Engineer: The target is a putative endonuclease from Flavobacterium, possibly a single domain of it: MDFIVYILFSESKNRFYIGFTSNLEERLIRHNQKSKGFTENVNDWKVIYTENYETKELAHKRELQIKSWKSRIKIQELIKNKD

The starting design is a 94-residue minibinder: SELDEVRRFLVRVLRALRERRGVRLSRIRRRLREALRVIDPDLAFAELLFAHFRAVEREYERSGGGDEARQAAEDYFEGLIGYAEDAAAEAARQ

Computed backbone of the complex, before any changes:
Amino acid sequence: MDFIVYILFSESKNRFYIGFTSNLEERLIRHNQKSKGFTENVNDWKVIYTENYETKELAHKRELQIKSWKSRIKIQELIKNKD
Amino acid sequence: SELDEVRRFLVRVLRALRERRGVRLSRIRRRLREALRVIDPDLAFAELLFAHFRAVEREYERSGGGDEARQAAEDYFEGLIGYAEDAAAEAARQ
């Protein structure tokens, strides 16, 4: 089972969101439909970046590393350099 | 279900943080640890999540709920809600 570290972008809010999940399609639907509460009022999230990991622990570690940058420039460089 | 109760608890905390309603993270520490074990019965991951909570908690309490620390706490709980929802969806498929 793969665990996907993902980055979403919302044009309306000009915001990134970083997370991980075992099923990205389902998670994206929930992000855009506000499917379980007041967590977001944004409905234009798009997936702009992904990385795959074999374990939750590895995915979570990577998620936190990306969040620790607190830098739109570093996120943009990450996305630009992925091939 | 137990996961539904956990999700509702996490949503209440996130909402309170976003609305600046005087959340005291130290008061929910024990309940959060229990919730993490429900989200992931594999203790290794639950322990990692709790260690990260303790770091978030320390900065939140040190700053008196300052903007940067509150945003970090919001991000943490938003992530946990996602994990709980993933766990619930997986359980429903069994």
């Amino acid at each position: 089972m793969d665990f996907i570290v993902y980055i979403l972008f919302s044009e309306s809010k000009n915001r990134f969101y970083i997370g991980f999940t075992s099923n990205l399609e389902e998670r994206l639907i929930r992000h855009n439909q506000k499917s379980k509460g007041f967590t977001e009022n944004v409905n234009d999230w798009k997936v702009i970046y992904t990385e795959n990991y074999e374990t939750k622990e590895l995915a979570h570690k990577r998620e936190l590393q990306i969040k620790s940058w607190k830098s739109r420039i570093k996120i943009q460089e990450l996305i630009k350099n992925k091939d | 279900s137990e996961l539904d109760e956990v999700r509702r608890f996490l949503v209440r905390v996130l909402r309170a943080l976003r609305e600046r309603r005087g959340v005291r993270l130290s008061r929910i520490r024990r309940r959060l640890r229990e919730a993490l074990r429900v989200i992931d019965p594999d203790l290794a991951f639950a322990e990692l999540l709790f260690a990260h909570f303790r770091a978030v908690e320390r900065e939140y309490e040190r700053s008196g709920g300052g903007d940067e620390a509150r945003q970090a706490a919001e991000d943490y709980f938003e992530g946990l809600i996602g994990y709980a929802e993933d766990a619930a969806a997986e359980a429903a498929r069994q």

How does it sit?

Analyst: Every pose and outcome here reflects a computed picture of the interface rather than a laboratory measurement. On binder helix 4, D86 forms salt bridges with target R27 and R30, E85 lies against target R30, Y83 against target F20, and E78 against target Y17. On helix 3, F45 nestles among target F20, K56, E57 and H60. Helix 1 reaches the target loop bearing F38 and T39.

Engineer: What does D86N do on binder helix 4?

Analyst: It is predicted to weaken binding greatly. The aspartate hydrogen-bonds to target T21 besides pairing with the arginines, and with asparagine the binder cannot be placed reliably. Since the two side chains are similar in size, the lost negative charge is a likely cause.

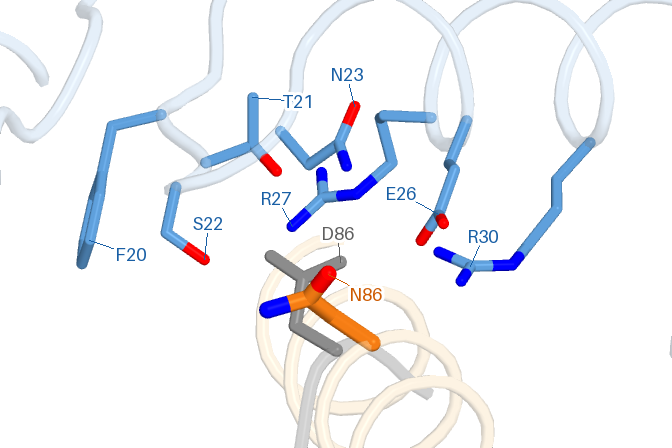
D86N laid onto the earlier pose, with the old side chain gray, the new one orange, and target residues including T21, R27 and R30 blue. Here and below, any dashes link polar atoms that lie close in one sampled model; only those that persist from model to model count as bonds in the text.

Engineer: And A55S, on binder helix 3?

Analyst: Computed binding is about the same. Neither alanine nor serine keeps a steady contact with the target, so the added hydroxyl apparently has no partner there. The edit is not kept.

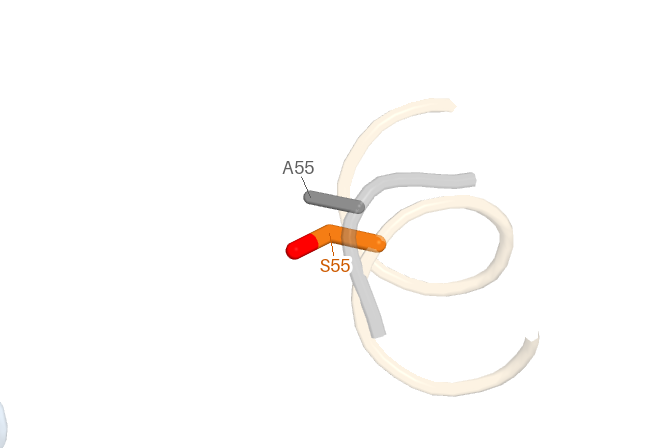
A55S, with no target residue near enough to draw.

Engineer: What about V56I next door?

Analyst: It comes out level in the prediction. Valine makes no lasting contact with the target, and neither does the slightly larger isoleucine. The starting design remains the running best.

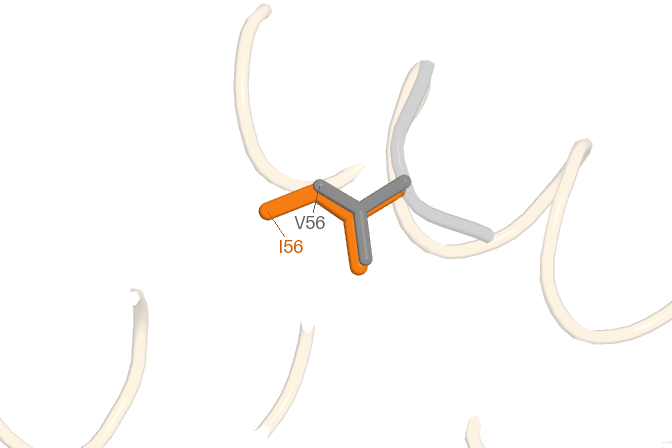
V56I, with no target residue within drawing range.

Engineer: How does D75G on binder helix 4 fare?

Analyst: Expected affinity hardly changes, so aspartate stays. Both residues only graze target K67, suggesting there is little to lose here in this design. Elsewhere, binder D42 gains a salt bridge with target K56, without evident net benefit.

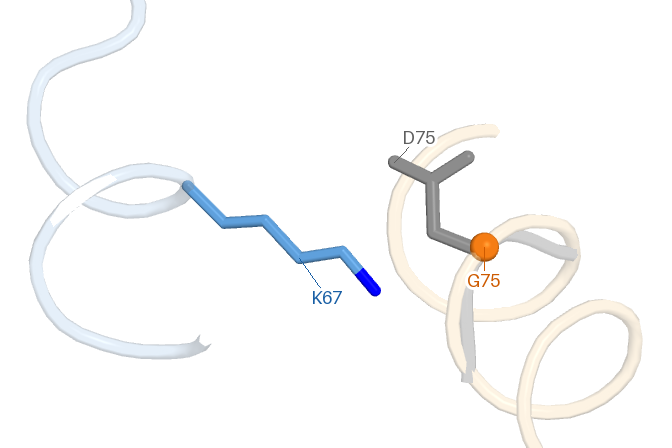
D75G beside target K67.

Engineer: What happens with F45W on binder helix 3?

Analyst: Computed binding goes down. Tryptophan still rests against target F20, K56 and E57, but loses the contact that phenylalanine makes with target H60. The larger ring probably fits this patch less well, and F45 stays.

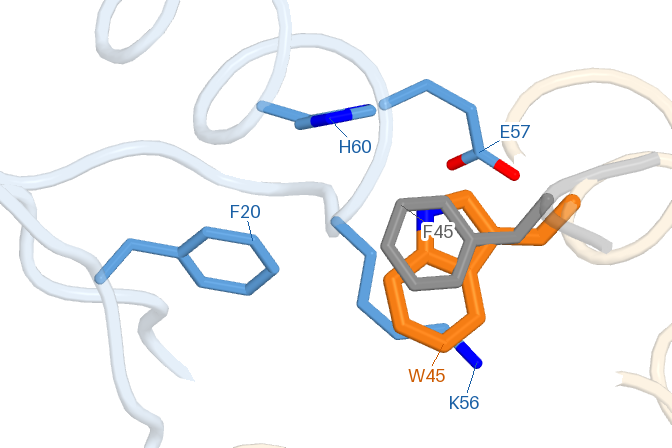
F45W among target F20, K56, E57 and H60.

Engineer: Back on binder helix 4, what about D86Y?

Analyst: That variant comes out far behind in the prediction. In place of the aspartate's links to target T21, R27 and R30, no trustworthy bound arrangement emerges. A bulky, neutral ring seems a poor substitute for a small acid beside arginines.

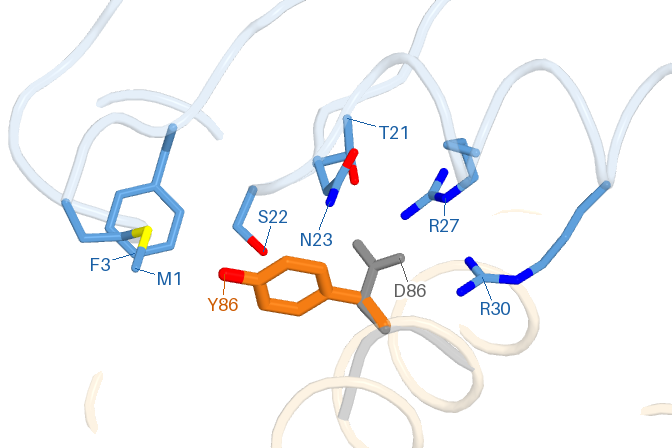
D86Y laid onto the earlier pose, near target T21, S22, R27 and R30.

Engineer: And its neighbour, E85N?

Analyst: It is expected to reduce affinity sharply and is discarded. Glutamate lies against target R30, whereas the asparagine variant has no dependable pose. An acid may help offset this positive patch even without a steady salt bridge, though asparagine's poorer fit in helices could also matter.

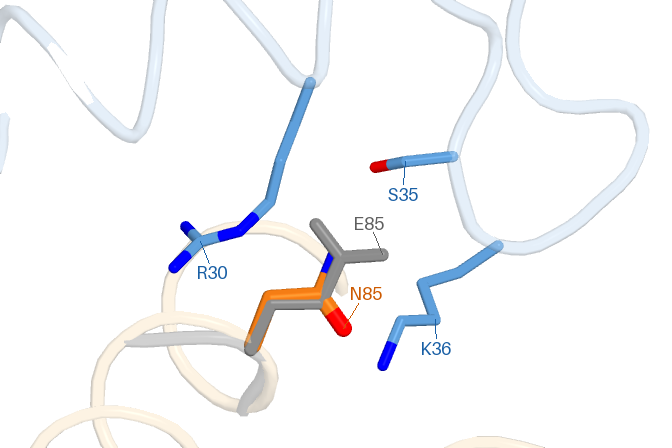
E85N laid onto the earlier pose, near target R30, S35 and K36.

Engineer: What does E78I do, earlier in the same helix?

Analyst: It is predicted to strengthen binding, and the variant becomes the running best. Both side chains touch target Y17, but nonpolar isoleucine plausibly suits an aromatic ring better than a carboxylate that prefers water. Binder D75 now meets Y17 too. The gain comes even though binder Y83 loses its hydrogen bond to target H60, and binder R93 its salt bridge with target E26.

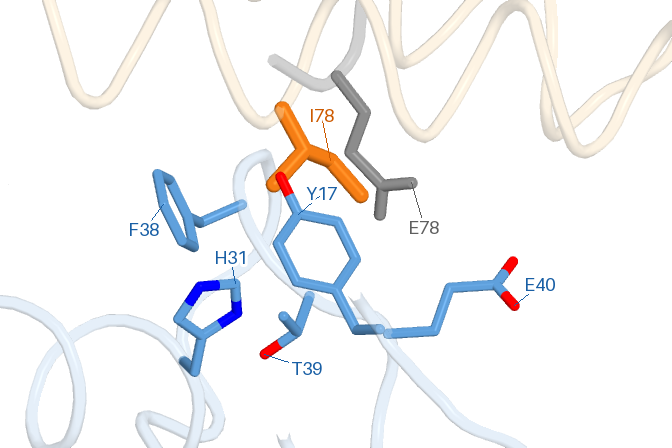
E78I with target Y17, H31, F38, T39 and E40.

Engineer: With I78 in the binder, how does D86L do?

Analyst: Computed binding drops steeply. In the running best, the aspartate hydrogen-bonds to target T21 and pairs with target R27. Leucine's side chain can do neither, which may be why the binder's placement becomes uncertain.

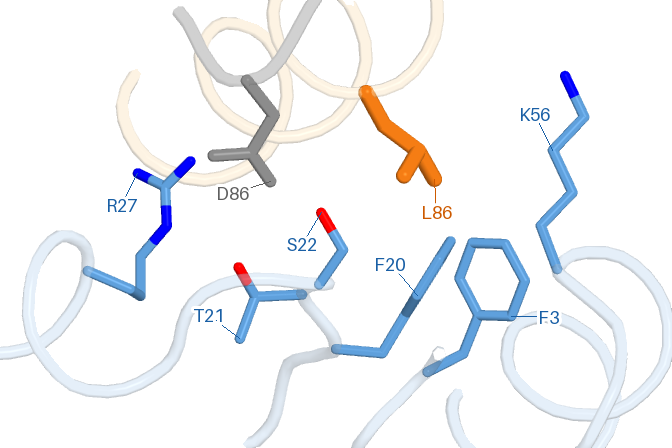
D86L near target F20, T21, S22 and R27.

Engineer: What about E85D in the binder?

Analyst: The prediction is about even, so glutamate stays. E85 has a salt bridge with target R30 in the running best, and aspartate preserves it while lying against that arginine. Binder D42 also pairs with target K56. Taken with E85N, this suggests that charge matters more than length at position 85.

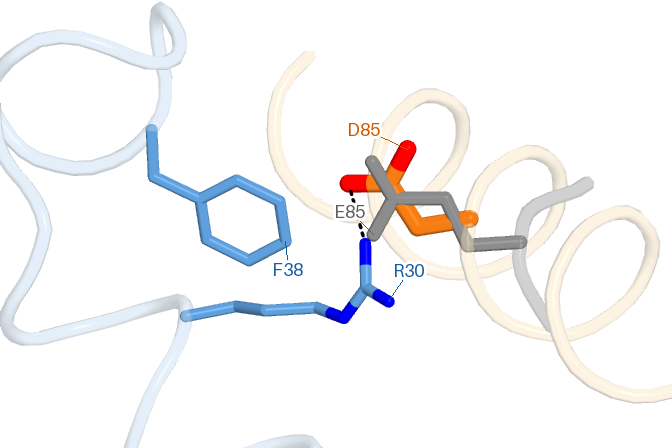
E85D with target R30 and F38.

Engineer: And D86T?

Analyst: A large loss of affinity is expected. The binder aspartate's bonds to target T21 and R27 give way to a complex with no settled geometry. Threonine can hydrogen-bond, but its neutral hydroxyl apparently cannot stand in for the carboxylate.

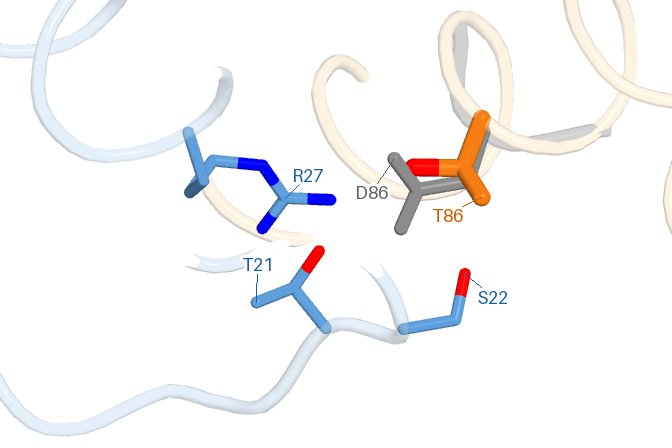
D86T laid onto the earlier pose, beside target T21, S22 and R27.

Engineer: How does D86E compare?

Analyst: It also falls far behind in the prediction, and D86 stays. Glutamate keeps the charge, yet yields no convincing pose. I infer that engaging target T21 and R27 together takes both a negative charge and aspartate's short reach, which fits all the substitutions here.

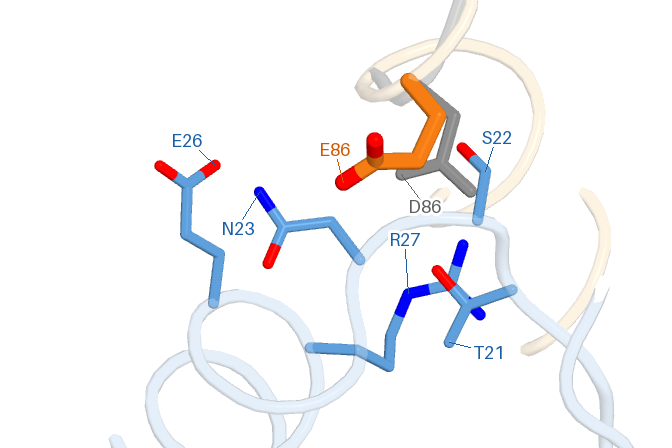
D86E laid onto the earlier pose, near target T21, E26 and R27.

Engineer: What does R20K do, in the loop after binder helix 1?

Analyst: Computed binding goes up, and K20 joins I78 in the running best. Neither arginine nor lysine holds a steady contact with the target. Elsewhere, binder D42 gains a salt bridge with target K56, binder L48 parts from target E57, and binder Y83 loses its hydrogen bond to target E63. These contacts do not explain the gain, since the same D42 bridge appears in variants that come out level.

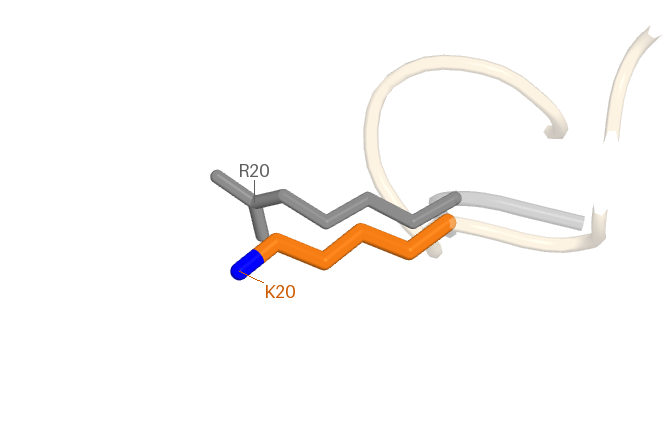
R20K, with no target residue close enough to show.

Engineer: And G82F, on binder helix 4?

Analyst: It is expected to enhance affinity and is carried forward. Glycine offers only a backbone hydrogen bond to target R27. Phenylalanine lies against target R27, R30 and H31, and the backbone bond moves to R30. The ring probably fills vacant space, and the flat groups of arginine and histidine make good aromatic partners. Binder D86 regains its bridge to R30, though it also nears the like-charged target E26. Meanwhile, binder D42 leaves target K56, and binder R18 loses a hydrogen bond to the backbone of target F38.

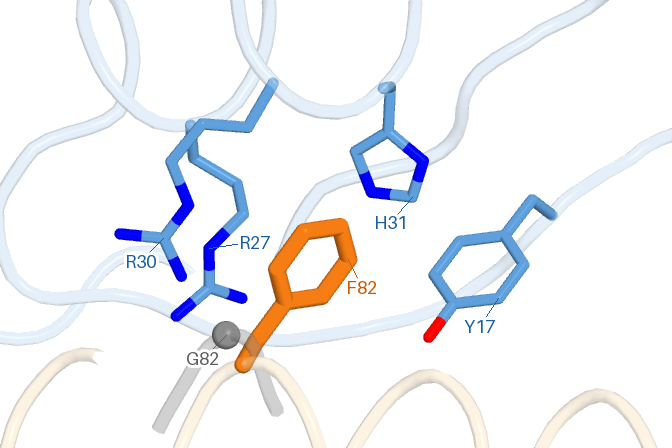
G82F with target Y17, R27, R30 and H31.

Engineer: What happens with D75Y on that helix?

Analyst: It is predicted to weaken binding severely. In the running best, binder D75 has a salt bridge with target R15 and touches target Y17. Tyrosine keeps Y17 and hydrogen-bonds to target E40, but gives up the bridge. Despite new contacts elsewhere, binder F82 and D86 lose their polar links to target R30. Since glycine is tolerated in the starting design, bulk disturbing the helix's seating may matter as much as the lost charge.

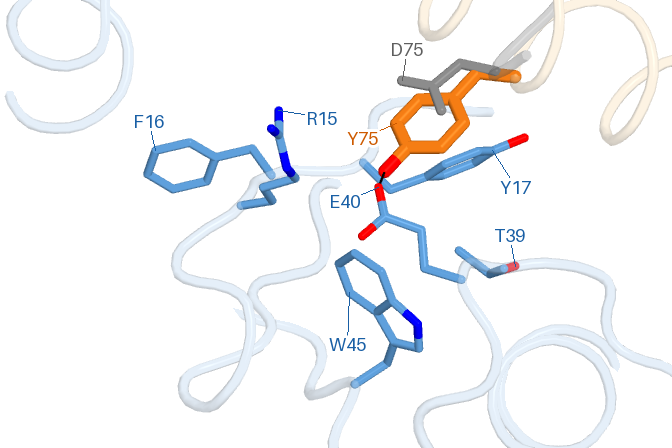
D75Y near target R15, Y17, T39 and E40.

Engineer: How about R18A, on binder helix 1?

Analyst: Computed binding goes down a long way. Arginine lies along target F38 and forms a salt bridge with target E40, while alanine holds on to nothing. The pose shifts, breaking the bridge from binder D40 to target K56 and the backbone bond from binder F82 to target R30. The long, positive side chain likely steadies the whole binder, and it stays.

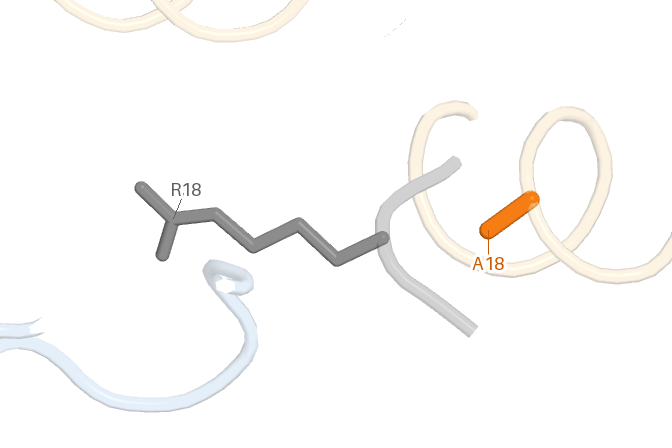
R18A with the old binder laid onto the new pose and no target residue near enough to draw.

Engineer: And F82D, on binder helix 4?

Analyst: The prediction puts it far behind the running best. Aspartate forms a salt bridge with target R27 and a hydrogen bond to target Y17, but loses phenylalanine's contacts with target R30 and H31. With glycine also trailing phenylalanine, covering this surface seems more valuable than adding a charge pair.

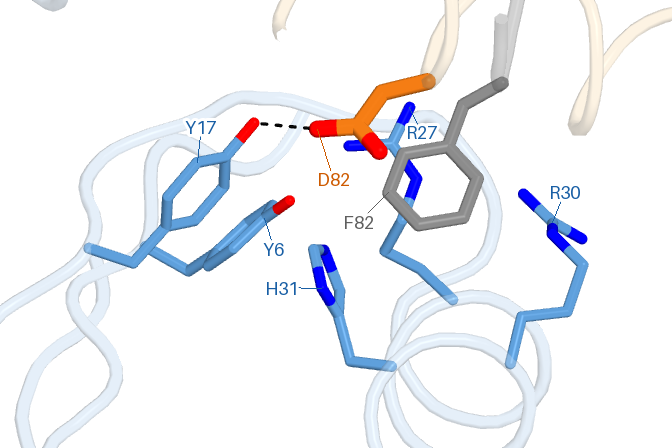
F82D with target Y17, R27, R30 and H31.

Engineer: Which design is best overall?

Analyst: The one carrying E78I, R20K and G82F. It comes out far ahead of the start in the prediction, and its interface is modelled with confidence. Its sequence is: SELDEVRRFLVRVLRALREKRGVRLSRIRRRLREALRVIDPDLAFAELLFAHFRAVEREYERSGGGDEARQAAEDYFIGLIFYAEDAAAEAARQ

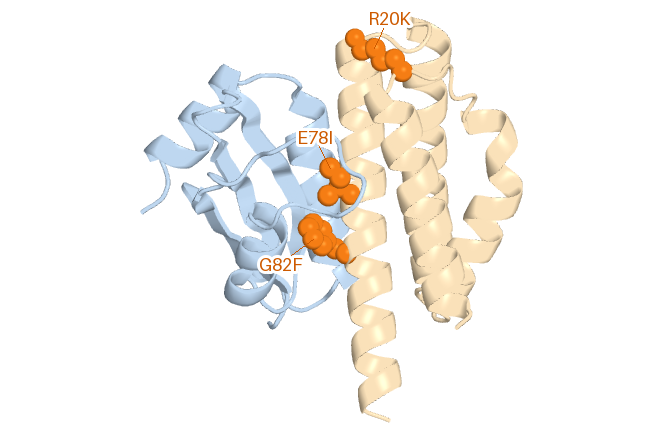
The whole final complex, with the target pale blue, the binder pale orange, and side chains that differ from the start as orange spheres.

Engineer: So what does this target want from a binder?

Analyst: The predictions favor a helix that meets target R27 and R30 with both acids and a ring: aspartate specifically at binder position 86, either acid at 85, and phenylalanine at 82, which also covers target H31. Beside target Y17, they prefer isoleucine to glutamate at binder position 78, with D75 pairing with target R15. On the other binder helices, they favor arginine at 18 for target F38 and E40, and phenylalanine at 45 for target K56, E57 and H60. Lysine at binder position 20 is preferred for no clear reason, while small changes at 55 and 56 make little difference.

The predictions argue against replacing binder D86, even with glutamate, trading the acid at 85 for asparagine, or trimming R18 to alanine. They also disfavor tryptophan at 45, tyrosine at 75, and an acid in place of the ring at 82, even though that acid gains a salt bridge.